# A helical minibinder on the loops of a glutathione peroxidase

The binder covered a surface made of loops on a glutathione peroxidase from the Terrabacteria group. A tryptophan lay at the heart of this patch, with lysines to one side and a stretch rich in asparagine and glutamine to the other. Two helices and a loop of the 80-residue minibinder lay across it. All structures here were modeled, so every effect on binding is a prediction, not a measurement.

Target sequence: MTQNIYDIEVKDKTGNYDSLEKYKGQVMVVVNTATQCGLSGQFNTLEELYQKYKDDGFVVLGFPSNQFANQEPGDDEEIAQTCQMNFGVTFPIYSKVDVNGKNESPLFTYLKKESKGMLGSSIKWNFTKFLIDQEGNVVQRYGPKDSPLKMEEQIKSLLSKNLK

Starting binder: QKMTYEEVQEKVKKMSPEAQKVIAEAFDKFIAEFEELDIGTEDLVEPELVEKVKKELKKKGLLSPELEKLLNKLKEILEQ

Each step mutated the current lead, the best design so far, and was compared with it.

## Around the target's Trp125

Step 1 combined Ile23Asp and Ala32Ile in the binder's second helix, where Ile23 grazed the target's Trp125 and Ala32 rested against its Lys145. The pair ranked far worse, and the complex could not be modeled with confidence. A charge in place of a hydrophobic helix residue may have been costly, as may the bulk at 32, but the two effects could not be separated.

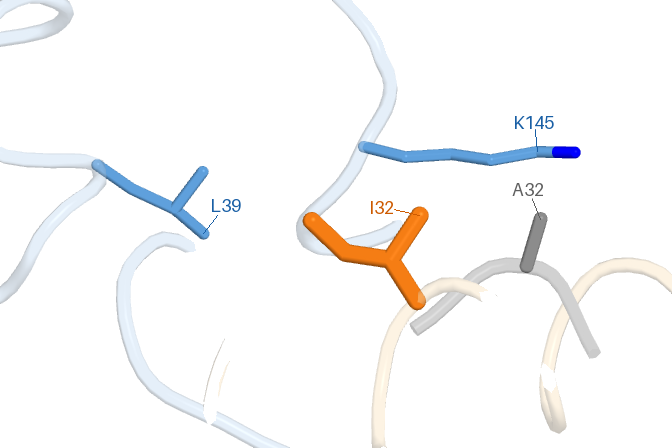
Ala32Ile near target Leu39 and Lys145, with the old side chain gray, the new one orange and target residues blue. Dashes in these pictures mark polar contacts in a single prediction; the text goes by what most predictions agree on, which may be fewer bonds.

In step 2, Thr41Val changed a binder loop residue that lay against the target's Trp125. The calculation favored it, and it became the current lead. Valine kept that contact, and swapping a hydroxyl for a methyl probably suited the aromatic ring. Elsewhere, binder Val12 met target Ala69, binder Glu6 came near target Asp98, and binder Gln20 lost its hydrogen bond to target Asn70.

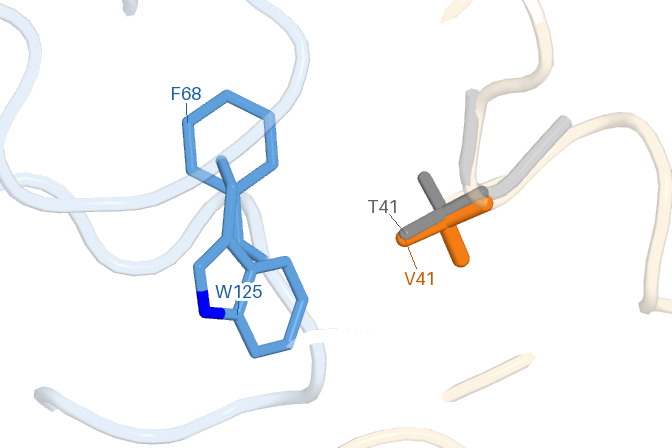
Thr41Val with target Phe68 and Trp125.

Step 3, Ala24Val, enlarged another binder residue touching Trp125. It was far inferior by the score. Valine reached the target's Gln71 as well as the tryptophan, but the space was probably too tight for a branched side chain, which also suits a helix less well than alanine.

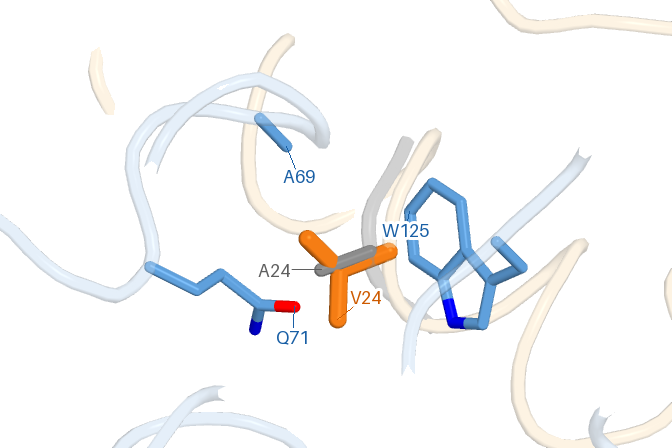
Ala24Val with target Ala69, Gln71 and Trp125.

## The polar loops and the first helix

Step 4 made Gln20Phe, where the binder's glutamine only brushed target Ala69 and Asn70. This ranked far worse. The ring settled against Ala69, while binder Val12 lost its contact there and binder Gln9 left target Gln67. The bulky group seems to have displaced the first helix.

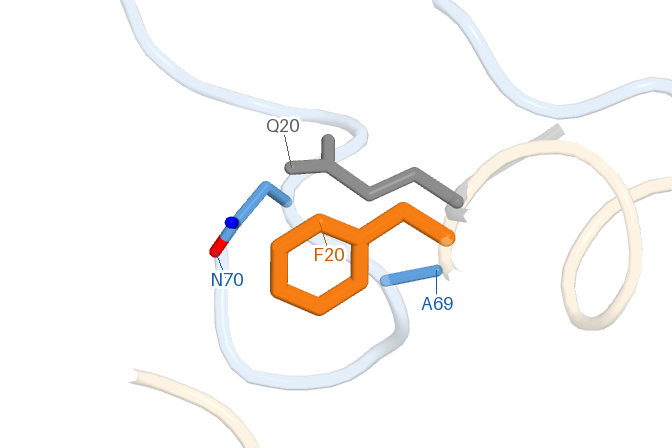
Gln20Phe with target Ala69 and Asn70.

Step 5 was Glu6Ala. The binder's glutamate lay against target Lys102 and hydrogen-bonded to its backbone, though close to the like charge of Asp98. The calculation strongly disfavored the change. Alanine made no lasting contact with the target, suggesting that the glutamate's hold was worth more than any repulsion it brought.

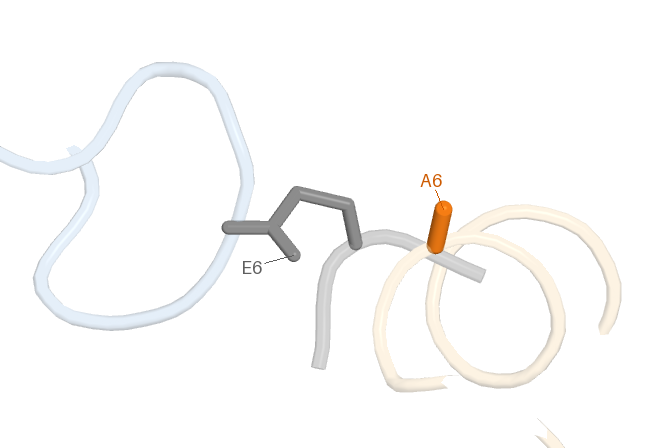
Glu6Ala, with the old binder laid onto the new pose and no target residue close enough to be drawn.

## The second helix, facing Lys145 and Trp125

Step 6 introduced Ala32Asp, at a binder position that now only skimmed target Lys145. It ranked better and was carried forward. The aspartate also touched the lysine only lightly, with no salt bridge, but the backbone of binder Lys29 gained a hydrogen bond to Lys145 and binder Ile31 met target Lys124. A negative charge plausibly suited this lysine-rich edge.

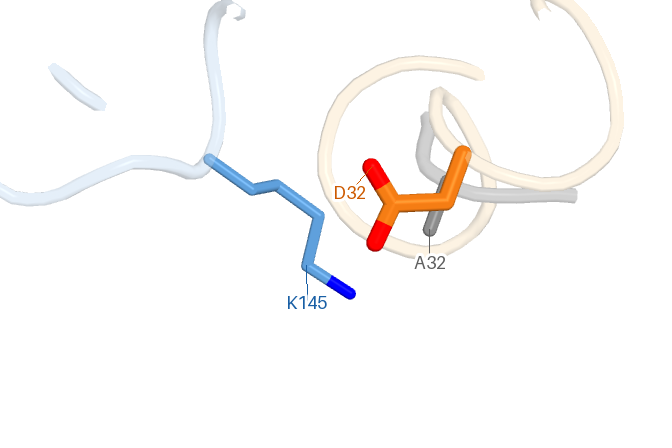
Ala32Asp with target Lys145.

In step 7, Phe27Tyr added a hydroxyl to the binder ring that leaned on the target's Trp125. The result was far inferior by the score. Tyrosine still lay against the tryptophan, so the contacts did not explain the drop; there may have been no room or polar partner for the hydroxyl.

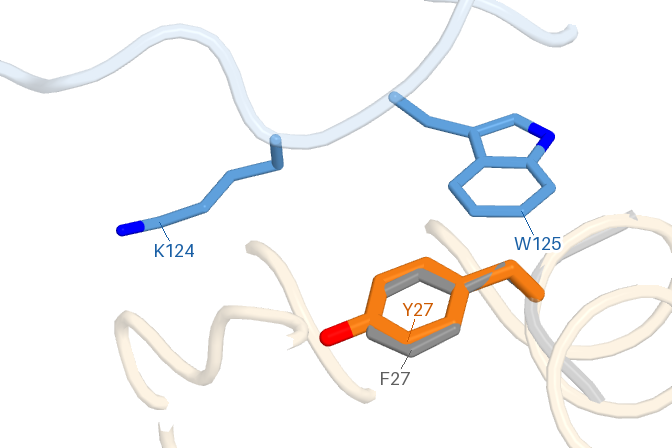
Phe27Tyr with target Lys124 and Trp125.

Step 8, Phe27Pro, removed that same ring from beside Trp125. It ranked worse, though by less than tyrosine had. Proline still touched the tryptophan, while binder Gln9 gained hydrogen bonds to target Asn66 and Asn70, and binder Glu6 lost its bond to Lys102. A smaller surface and a strained helix were the likely costs.

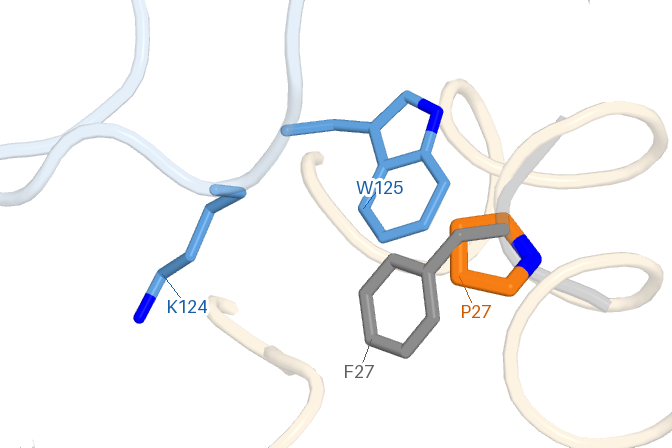
Phe27Pro with target Lys124 and Trp125.

## The Asp98 to Asn103 loop and its neighbors

Step 9 made Tyr5Asp, replacing a binder ring that covered target Asn100 and Gly101. It was strongly disfavored by the calculation. Aspartate kept both contacts and even hydrogen-bonded to the Gly101 backbone. That bond apparently could not replace a broad ring lying over a glycine, where the backbone is open to close packing.

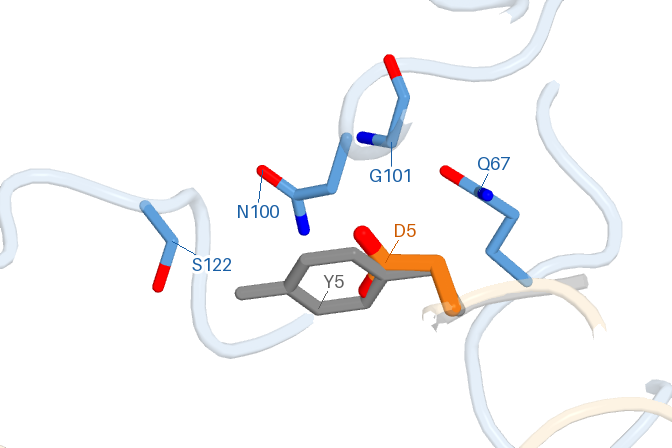
Tyr5Asp with target Gln67, Asn100, Gly101 and Ser122.

Step 10 paired Gln9Met with Glu42His. Binder Gln9 lay against target Gln67, and binder Glu42 formed a salt bridge with target Lys124. Together the mutations ranked far worse. Methionine kept the Gln67 contact, whereas histidine had no stable partner on the target. The lost salt bridge was a likely contributor, though methionine may have shared the cost.

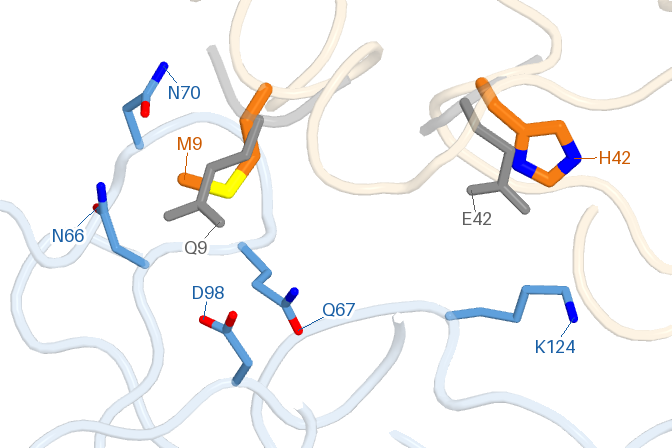
Gln9Met and Glu42His with target Asn66, Gln67, Asn70, Asp98 and Lys124.

Step 11, Glu6Asp, shortened the binder side chain that hydrogen-bonded to the target's Lys102 backbone. By the score it was far inferior. Aspartate touched Lys102 but lost the bond, while staying near the negative Asp98. Taken with the alanine result, this suggested that the position needed glutamate's reach, and that charge alone was not enough.

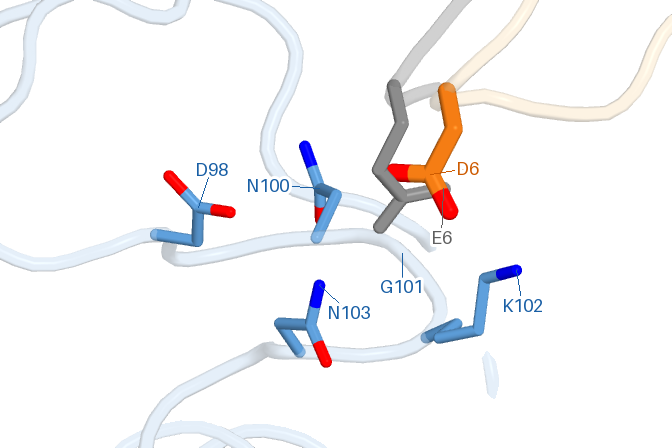
Glu6Asp with target Asp98, Asn100, Gly101, Lys102 and Asn103.

## The flanks of Trp125

In step 12, Ala24Gly removed the binder methyl group that touched Trp125. The ranking was essentially unchanged, and the current lead kept alanine. Glycine made only faint contact with target Ala69, Gln71 and Trp125. Given the valine result, smallness seemed to matter more here than the methyl's own contact.

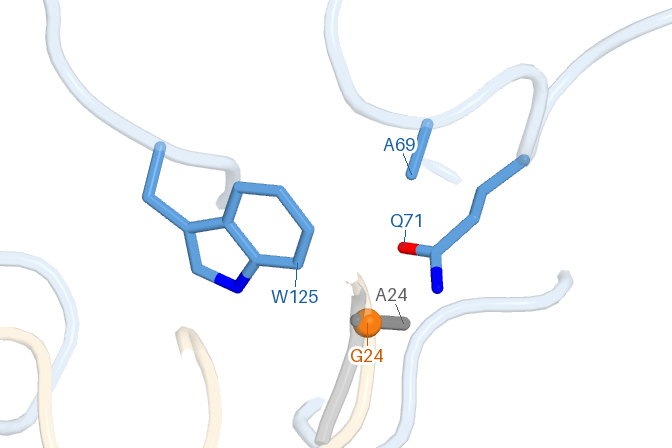
Ala24Gly with target Ala69, Gln71 and Trp125.

Step 13 tried Phe27Trp, enlarging the binder ring that met the target's Trp125. The calculation disfavored it heavily. The two tryptophans touched, but binder Ala24 lost Trp125 and binder Ile31 lost Lys124. The larger ring probably pushed its neighbors off the surface.

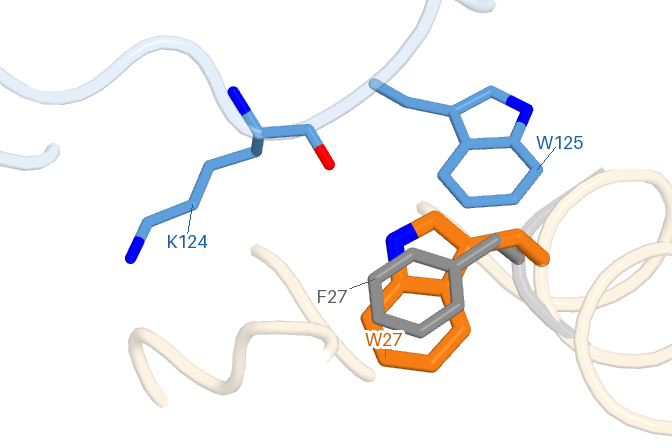
Phe27Trp with target Lys124 and Trp125.

Step 14 combined Asp28Leu and Asp32Tyr. Binder Asp28 lay against Trp125 and hydrogen-bonded to both it and the target's Gly38 backbone, while Asp32 grazed Lys145. This design ranked far worse. Both new side chains met target Leu39 instead, and Asp28's hydrogen bonds vanished, as did the bond from binder Lys29 to Lys145. Hydrophobic contact seemed a poor trade for that polar network, although neither mutation was tested alone.

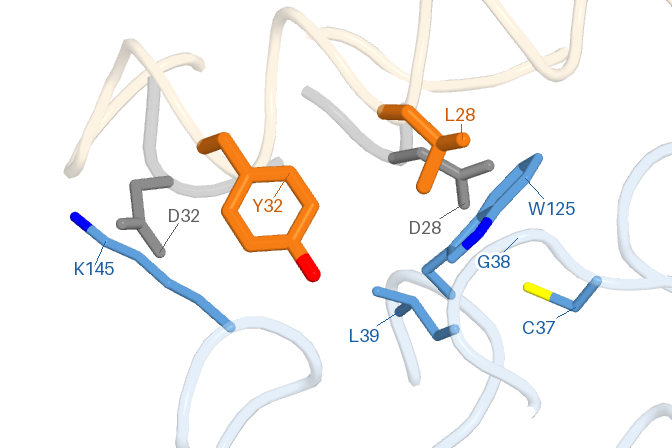
Asp28Leu and Asp32Tyr with target Cys37, Gly38, Leu39, Trp125 and Lys145.

## The charged residues at the margins

Step 15 was Glu42Ala, at the binder loop position that formed a salt bridge with target Lys124. It was inferior by the score. Alanine had no persistent target contact and nothing else shifted, pointing to a useful salt bridge whose loss probably explained part of step 10.

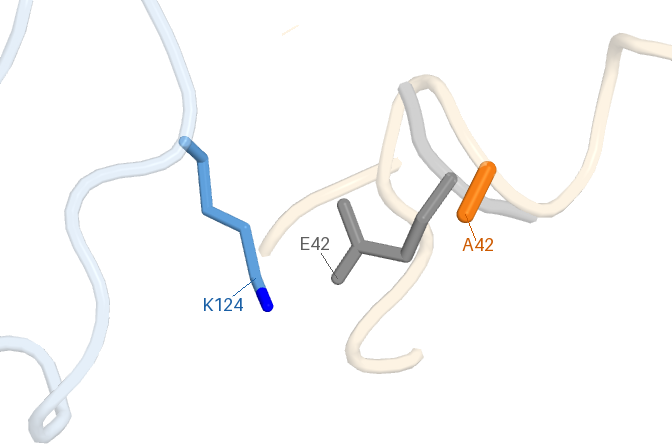
Glu42Ala with target Lys124.

Step 16 brought together Gln9Lys and Ile31Val. Binder Gln9 touched target Gln67, and binder Ile31 touched Lys124, Trp125, Pro144 and Lys145. The pair was superior by the score and became the current lead. Lysine lay along Asn66 and Gln67 and formed a salt bridge with target Asp98, while valine retained only Pro144 and Lys145. Binder Lys13 also met target Asn70. The new charge pair was an appealing explanation, but neither mutation could be credited alone.

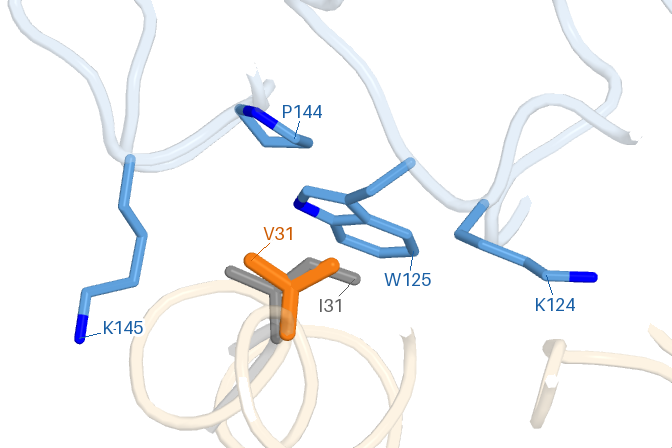
Ile31Val with target Lys124, Trp125, Pro144 and Lys145.

## The ring opposite Trp125

Step 17 repeated Phe27Trp on this lead, in which the binder's phenylalanine still rested against Trp125. It ranked far worse, and no reliable placement of the binder emerged. The smaller valine at nearby position 31 had apparently not made room for the larger ring.

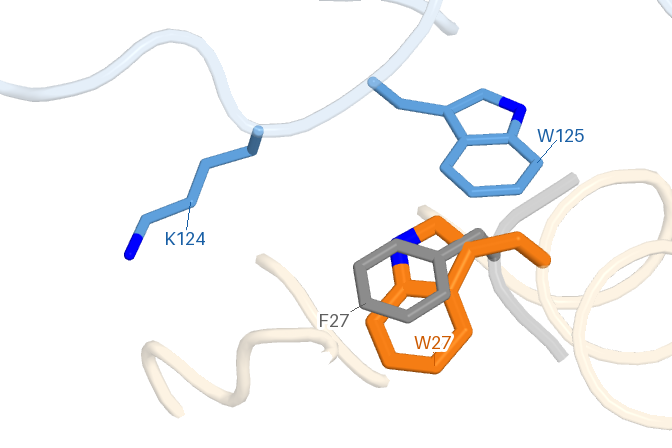
Phe27Trp with target Lys124 and Trp125.

## What this surface asks of a binder

The best design came from step 16 and carried Gln9Lys, Ile31Val, Ala32Asp and Thr41Val. It ranked far better than the start, and its interface was predicted with confidence.

Final binder: QKMTYEEVKEKVKKMSPEAQKVIAEAFDKFVDEFEELDIGVEDLVEPELVEKVKKELKKKGLLSPELEKLLNKLKEILEQ

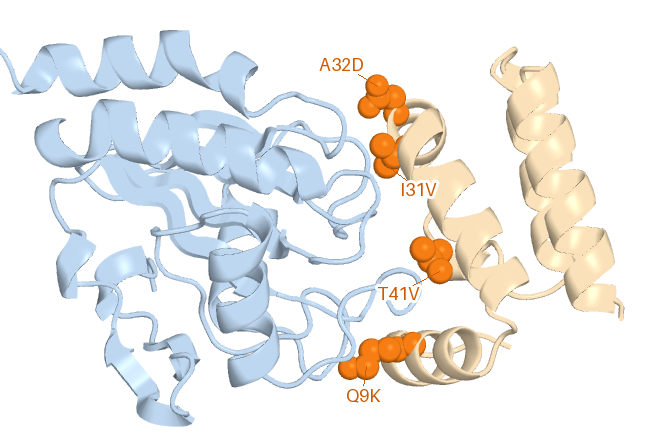
The final complex, with the target pale blue, the binder pale orange and side chains that differ from the start as orange spheres.

The predictions favored a close fit around the target's Trp125, with phenylalanine at binder position 27, alanine or glycine at 24, and hydrophobic valine at 41. Binder Asp28 supplied a hydrogen bond to the tryptophan, though it was only ever replaced as part of a pair.

Along the first helix, they favored tyrosine at 5 over the target's Asn100 and Gly101, and glutamate at 6, long enough to reach the backbone of Lys102 and Asn103. Lysine at 9, facing target Asp98, was favored in combination with valine at 31, beside Pro144 and Lys145.

Near the target's Lys124 and Lys145, the calculation preferred acidic binder residues at 32 and 42, although in the final model it was binder Asp38 that held the salt bridge to Lys124. It disfavored added bulk at 20, 24 and 27, proline at 27, shorter side chains at 5 and 6, and the joint replacement of the aspartates at 28 and 32 with large, uncharged groups.